Editing a nanobody against a VOC family protein

Target, a VOC family protein from Cupriavidus: MFYGVLHSVFKITLSGGKMFKQTSMRFTHLGIYVRDLRTMVEFYTREFGLLVTDEGIGSTGPRGAFLTGDPAEHHQLVFVEGRDETSKPTTNQISFLIEDLAALRTYAKHCVEDGIPVLLTKNHGNAWSIYIKDPDGNTVEVYCHSPWYIPQPCGKPLDLSASESEILEQTEVLVRATPGWMTREEWLLSMKERLK

Starting nanobody: QVQLVESGGGLVQAGGSLRLSCAASGSTFPIQALGWYRQAPGKQREVVATSLLGGFIYYADSVKGRFTISRDNDKNTVDLQMNNLKPEDTADYYCRAVTYDRSGTRYDYWGQGTQVTVSS

Structure prediction before any mutation:
């Protein structure tokens, strides 16, 4: 069926202004409000292997905890008590990188065995992901990189109980059918050039 | 305190079928995972199939396409339909339930087990 339709894609156009170029900055940590500090700390240390580096209480302020999985950073995540019981989440997702597909498949099996609330698993083409809920109802992603890049967004069904070779084959089919694909190595080189 | 009652095990010829059933009772908190594990002689207990409360289902690779798990959240029952059984499926089969209390503490509950023997 033909519709004489304008096929347009909305693209974000950035205004031209001076960029700060004095030093490179790296994102290092995020703080979020939590409903129950103990529950959230226990979940994130148990599930993601984070260490509590310090806990703090202001004289009249809320309790908080600092968590990291990176020895070079005192914290990657800060939990502060004070999230309203009825508030909607403002954080779309929190994401953890896991080392490879074998580890991700093992983590998925762990989630099932421990009854962690799994929302879905997805093949992004450039990454494989499992999405879970934390005790506050935030979406948490555990993911690893595939050998490829494809333009995002992309999210196809993923069965993490399938063998690694099956997952790799399915991903390669998806990738090679998607205009703009490249190897992850090519993507990383292009990004290194663009971020200079 | 969650109690699990299993039924349906037995002796069957290779290529045959069995249906295991498990009923959970006494749960104060939602049962997050309800499923089946097995232990063959001399082997460690392993997951066979598990159904999460939200509908996510996991099958061990060795049983995919042959076994089907079904869960009824209203009755807190979980069944395992086992088709095309092989001698290597011979094991004690255990129903397992996982709950979390309000503080996030995990509780594991196990049935007494039911023996499945697959003869050649």
């Amino acid at each position: 069926m033909f519709y004489g339709v304008l096929h347009s894609v909305f693209k974000i156009t950035l205004s031209g202004g001076k960029m700060f170029k004095q030093t490179s900055m790296r994102f290092t940590h995020l703080g979020i409000y939590v409903r129950d500090l103990r529950t959230m700390v226990e979940f994130y240390t148990r599930e993601f292997g984070l260490l509590v580096t310090d806990e703090g209480i202001g004289s009249t302020g809320p309790r908080g905890a600092f968590l990291t999985g990176d020895p070079a950073e005192h914290h990657q995540l800060v939990f502060v008590e004070g999230r309203d019981e009825t508030s909607k989440p403002t954080t779309n997702q929190i994401s953890f990188l896991i080392e490879d597909l074998a580890a991700l498949r093992t983590y998925a099996k762990h989630c099932v065995e421990d009854g962690i609330p799994v929302l879905l698993t997805k093949n992004h083409g450039n990454a494989w992901s499992i999405y879970i809920k934390d005790p506050d109802g935030n979406t948490v992603e555990v993911y690893c990189h595939s050998p490829w890049y494809i333009p995002q967004p992309c999210g196809k069904p993923l069965d993490l109980s399938a063998s690694e070779s099956e997952i790799l084959e399915q991903t390669e089919v998806l990738v090679r059918a998607t205009p703009g694909w490249m190897t992850r190595e090519e993507w990383l080189l292009s990004m290194k050039e663009r971020l200079k | 305190q969650v109690q699990l009652v299993e039924s349906g095990g037995g002796l069957v010829q290779a290529g045959g079928s069995l249906r295991l059933s498990c009923a959970a009772s006494g749960s104060t908190f939602p049962i997050q995972a309800l499923g089946w594990y097995r232990q063959a002689p001399g082997k460690q207990r392993e997951v066979v199939a598990t159904s999460l409360l939200g509908g996510f289902i996991y099958y061990a690779d060795s049983v995919k396409g042959r076994f089907t798990i079904s869960r009824d959240n209203d009755k807190n029952t979980v069944d395992l339909q086992m088709n095309n059984l092989k001698p290597e499926d011979t094991a004690d089969y255990y129903c397992r339930a996982v709950t979390y209390d309000r503080s996030g503490t995990r509780y594991d509950y196990w049935g007494q087990g039911t023996q499945v023997t697959v003869s050649s």

The site centres on a target helix ending in V112, E113 and D114, a loop from G115 to V118, and a strand from L119 to T121. The nanobody's CDR2 covers the hydrophobic side chains, while CDR3 meets the acidic helix end. Numbering is sequential along each chain and follows no antibody scheme.

All structures and outcomes here are computed, and none is confirmed by experiment. Each round edits the parent, meaning the best design so far.

1. Q32S with A33I, versus the parent: predicted far worse. In CDR1, Q32 rests against target G115, and A33 only grazes target V112 and G115. The variant has no reliable pose, so shortening one side chain and enlarging its neighbour both remain possible causes.

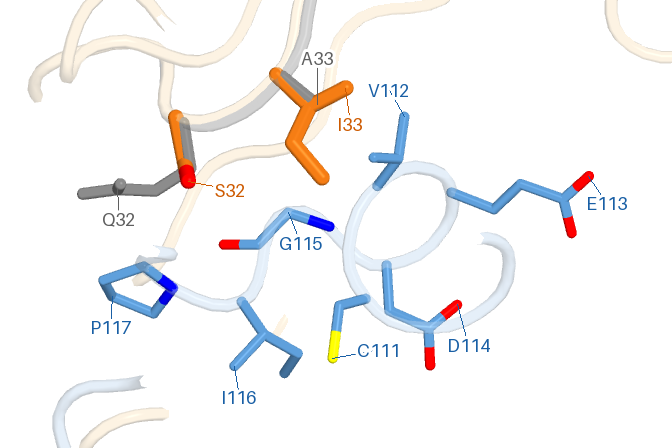
Q32S and A33I laid onto the parent's pose near target V112 and G115, with old side chains gray, new ones orange and target residues blue. Dashes in these pictures mark polar contacts in a single prediction; the text follows the consensus of the predictions, so the two can differ.

2. Y100G is likely a large setback. This CDR3 tyrosine lies against target D114 and hydrogen-bonds to its backbone. Glycine removes the side chain and adds flexibility, either of which could explain why the variant cannot be placed with confidence.

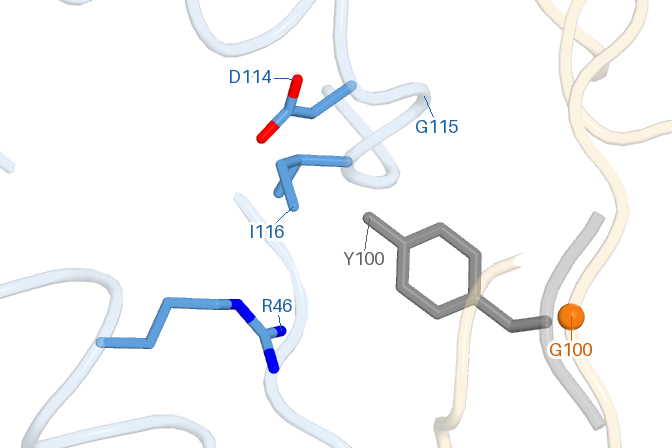
Y100G laid onto the parent's pose near target D114 and G115.

3. Built into the parent, Q32L and V98N greatly loosen predicted binding. The edits make the binder's contact with target G115 nonpolar and put an amide where CDR3 brushes target E113 and D114. No dependable pose emerges, and neither edit can be singled out.

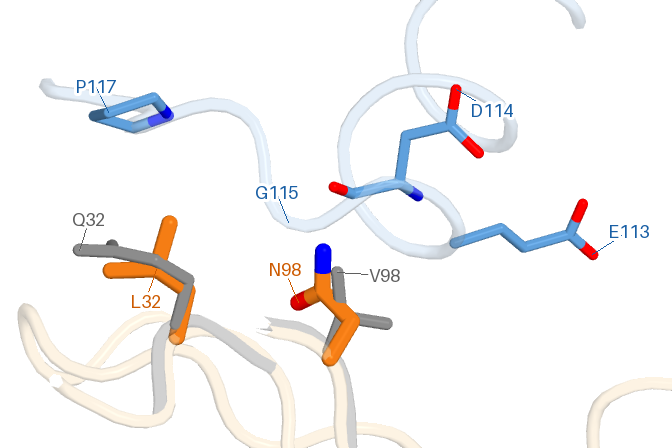
Q32L and V98N laid onto the parent's pose near target E113, D114 and G115.

4. The R96T variant is assessed next, and its modelled binding is far weaker than the parent's. R96 in CDR3 donates a hydrogen bond to the backbone of target E113. Threonine is probably too short to do so, though the variant's pose is uncertain.

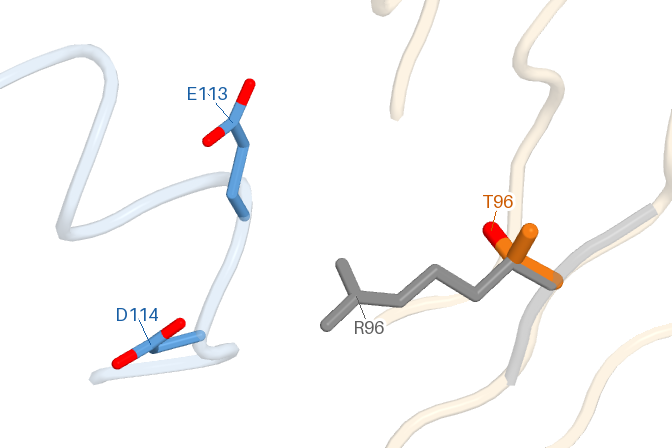
R96T laid onto the parent's pose near target E113 and D114.

5. With R106N, the binder is expected to bind much less tightly. R106 in CDR3 leans on target D114 and forms a salt bridge with it. Asparagine lacks both the reach and the charge, which may be why no clear pose results.

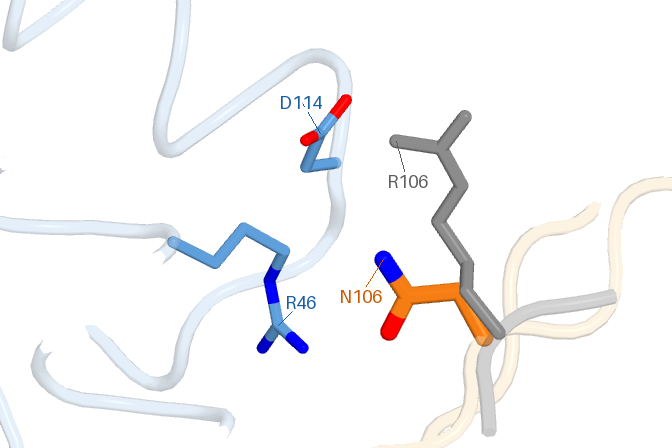
R106N laid onto the parent's pose near target R46 and D114.

6. With L52F and G54S included, the binder is predicted to outbind the parent. In CDR2, F52 keeps leucine's contacts with target V112, G115 and V118. S54 hydrogen-bonds to the backbone of target V118 and touches L119, where glycine has no steady contact. Nearby packing shifts: binder Q32 moves from target G115 to P117, and binder F56 trades target V112 for L120. Either edit may contribute, and both carry forward.

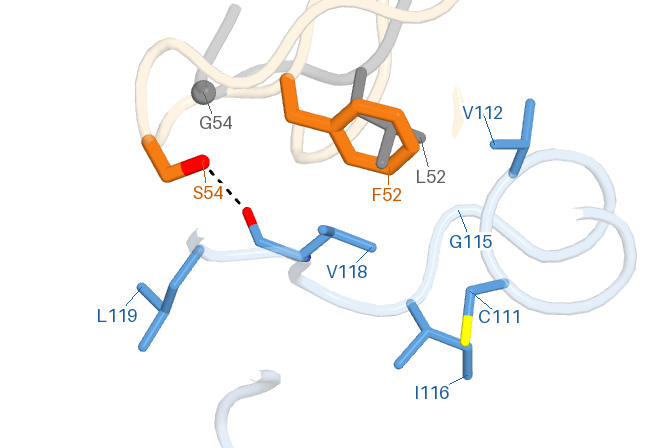
L52F and G54S beside target V112, G115, V118 and L119.

7. F52L with V98L, versus the new parent: predicted far worse. L52 still touches target V112 and V118, but both edited positions lose G115, with L98 meeting D114 instead. Contacts with target P117, L119 and L120 also go. The ring may help seat CDR2, although V98L could equally be responsible.

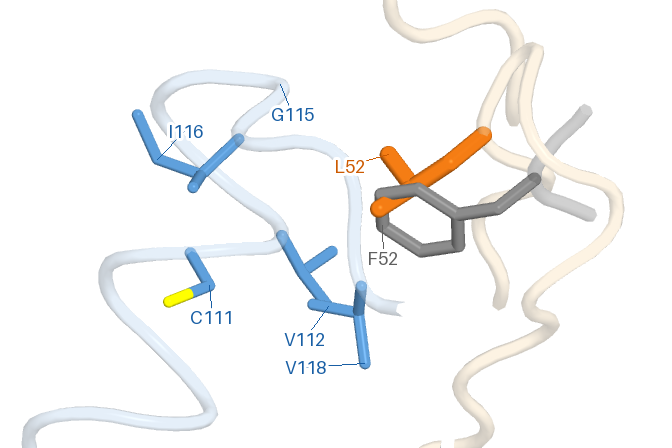
F52L beside target V112, G115 and V118.

8. Y100F with G104R is likely a setback. Without the hydroxyl, F100 loses the hydrogen bond to the backbone of target D114 and only skims G115. R104 gains contacts with target T39 and P135. The lost bond may outweigh that gain, but the edits are not tested separately.

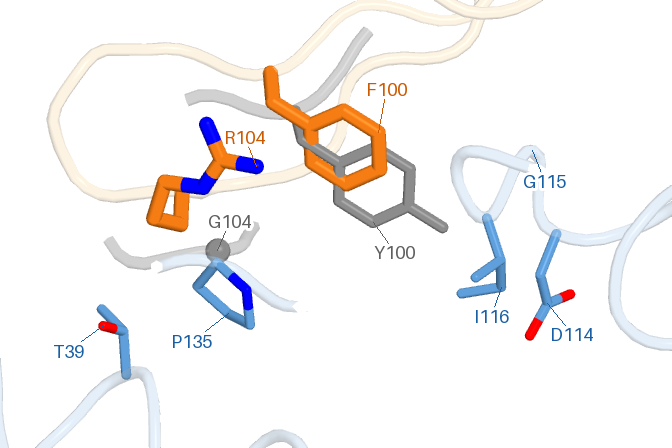
Y100F and G104R beside target T39, D114, G115 and P135.

9. Introduced into the parent, R106E greatly weakens computed binding. A negative charge replaces the positive partner of target D114, and no trustworthy pose remains. Together with R106N, this suggests that the salt bridge matters.

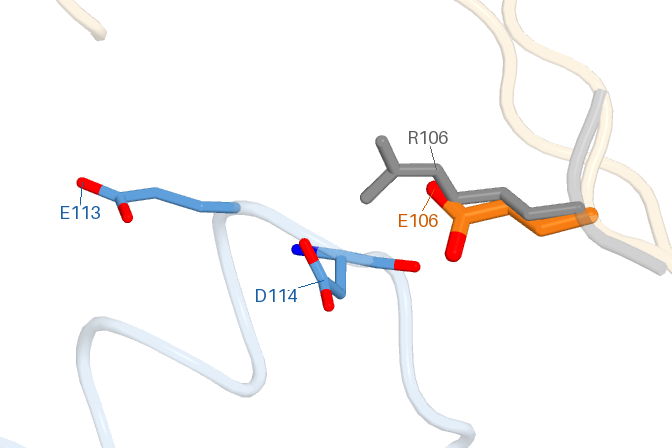
R106E laid onto the parent's pose near target E113 and D114.

10. For the Q32E variant, predicted binding is stronger than the parent's. Glutamine and glutamate are similar in shape, and both sit against target P117, so the contacts do not explain the gain. E32 carries forward.

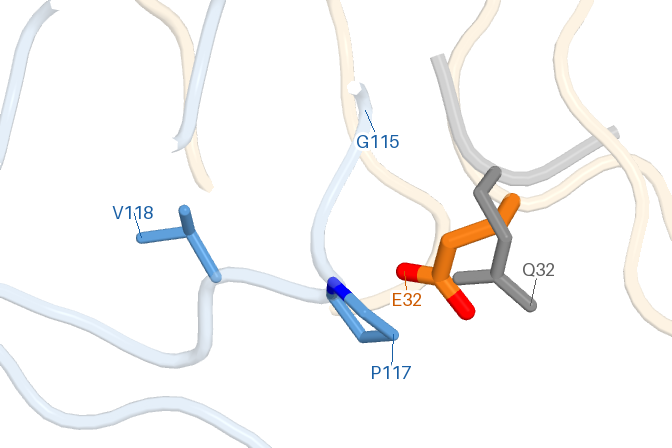
Q32E beside target G115, P117 and V118.

11. With S54D, the binder is expected to bind far less tightly. Serine bonds to the backbone of target V118 and fits against L119, whereas the variant has no convincing pose. Aspartate is larger, charged and normally unable to donate a side-chain hydrogen bond, so it probably suits this spot poorly.

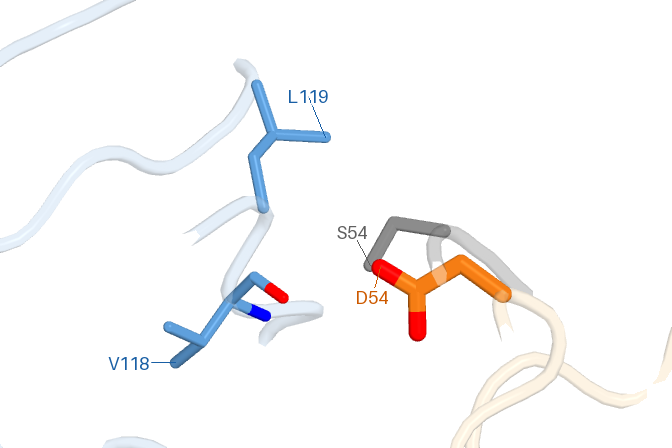
S54D beside target V118 and L119.

12. Carrying R96P, the binder is predicted to underperform the parent. Proline loses the bond to the backbone of target E113 and makes no steady contact. Gains elsewhere, including a salt bridge from binder E32 to target K133, apparently fail to compensate.

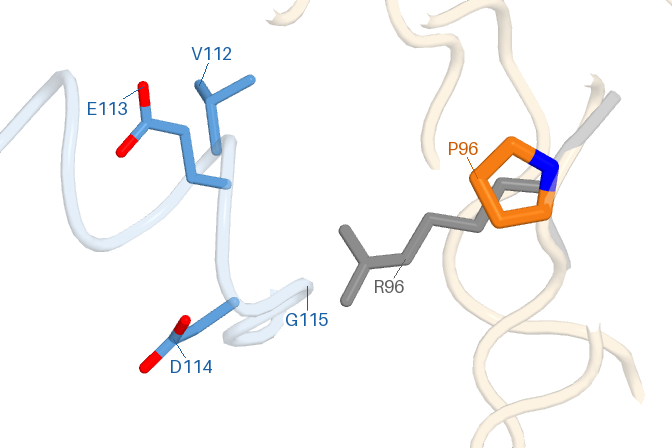
R96P beside target V112, E113 and D114.

13. R106K, versus the parent: predicted better. Lysine keeps both the salt bridge and the backbone hydrogen bond that arginine now makes with target D114, while giving up the packing against it. Binder F52 also gains target P117. A slimmer cation may let the interface settle more closely, and K106 carries forward.

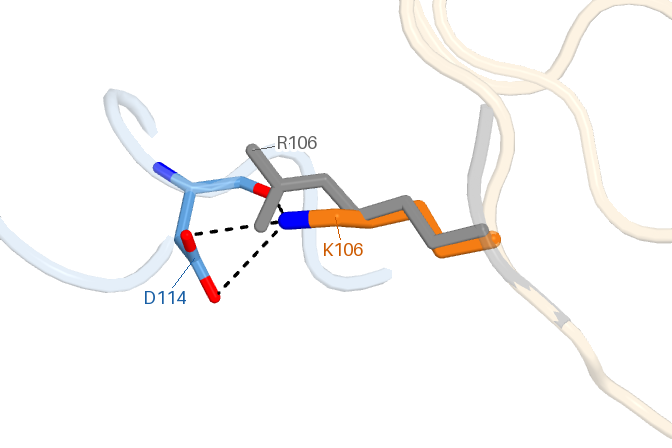
R106K beside target D114.

14. T105P is likely a step back. T105 in CDR3 hydrogen-bonds to target R38, on a helix outside the central segment. Proline has no lasting target contact, and its rigid ring may also distort the binder's loop.

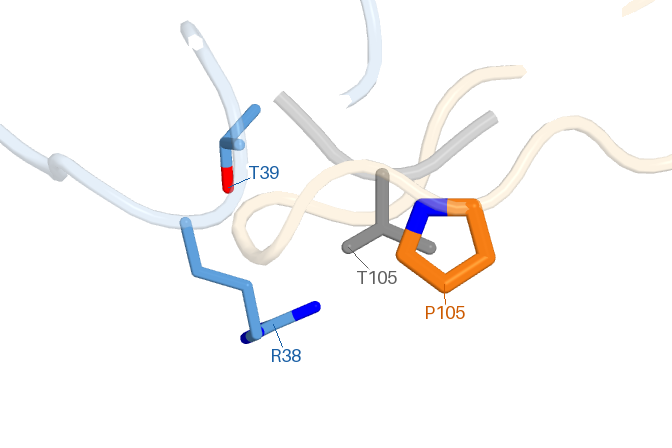
T105P beside target R38 and T39.

15. Placed in the parent, F52I sharply loosens modelled binding. Phenylalanine spans target V112, G115, P117 and V118, while isoleucine keeps only P117. A shorter, branched side chain seems unable to cover this patch as a flat ring does.

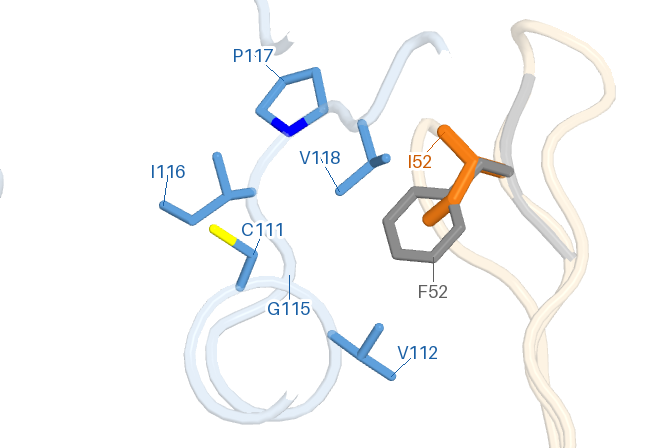
F52I beside target V112, G115, P117 and V118.

16. Next comes R96D, whose computed binding is weaker than the parent's. The hydrogen bond to the backbone of target E113 disappears, and aspartate finds no steady partner. Threonine, proline and aspartate all fall short here, which suggests a need for a long hydrogen-bond donor.

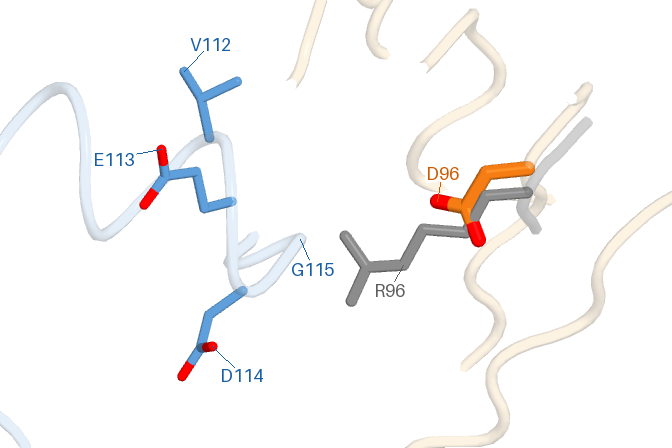
R96D beside target E113 and D114.

17. With F56Y and Y58L, the binder is expected to bind much less tightly. In CDR2, Y56 keeps target V118 and T121 but loses L120, while L58 still touches V112. Binder K106 also loses its salt bridge to target D114, hinting at a wider shift that cannot be assigned to either edit alone.

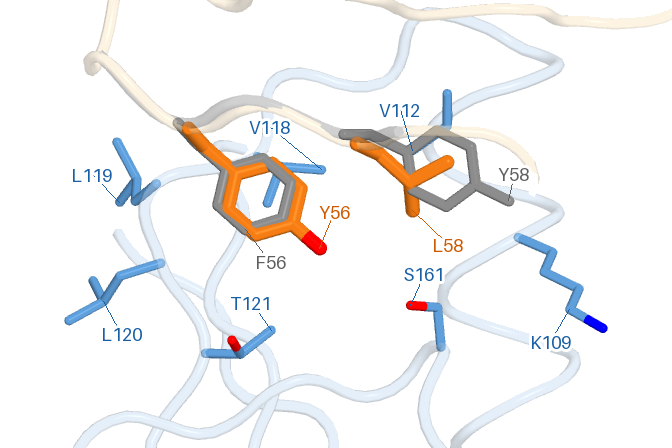
F56Y and Y58L beside target V112, V118, L120 and T121.

18. With F52Q included, the binder is predicted to trail the parent. Glutamine keeps target P117 and V118 and adds hydrogen bonds to the backbones of I116 and V118, but loses V112 and G115. Those bonds may explain why it costs less than isoleucine.

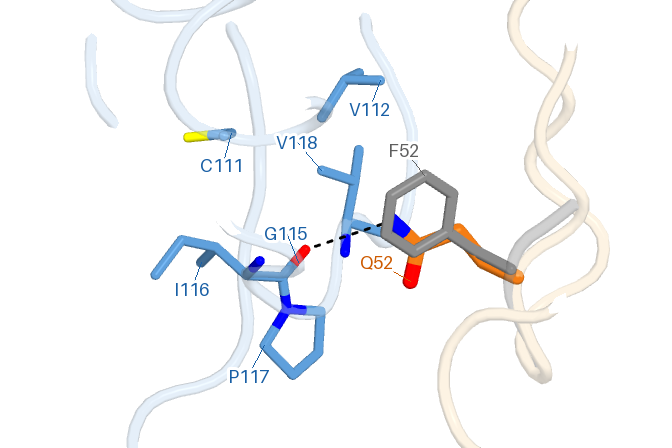
F52Q beside target V112, I116, P117 and V118.

The best design comes from round 13. It carries Q32E, L52F, G54S and R106K, has a confidently modelled interface, and is predicted to bind far better than the starting nanobody.

Final nanobody: QVQLVESGGGLVQAGGSLRLSCAASGSTFPIEALGWYRQAPGKQREVVATSFLSGFIYYADSVKGRFTISRDNDKNTVDLQMNNLKPEDTADYYCRAVTYDRSGTKYDYWGQGTQVTVSS

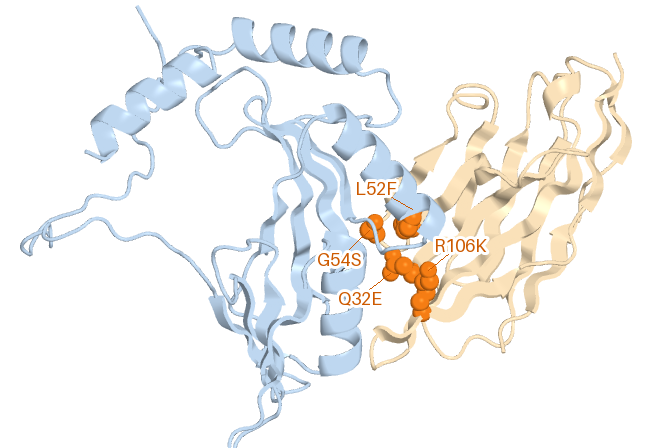
The whole final complex, with the target pale blue, the binder pale orange and side chains that differ from the start as orange spheres.

Against this target, the predictions favor aromatic cover from CDR2. Phenylalanine at binder position 52 spans target V112 and the following loop, while binder F56 and Y58, edited only as a pair, cover the strand and helix. A small hydroxyl side chain at binder position 54 suits the backbone of target V118. Glutamate is preferred to glutamine at binder position 32, for unclear reasons.

At the acidic helix end, they favor long, positive donors from CDR3: R96 for the backbone of target E113, and K106, ahead of arginine, for target D114. Binder T105 is worth keeping for its bond to target R38. So is binder Y100, which in the final model bonds to the backbone of target G115 and rests on P117. The binder changes they disfavor are acids at 54, 96 or 106, short side chains at 96, 100 or 106, proline at 96 or 105, and loss of the ring at 52.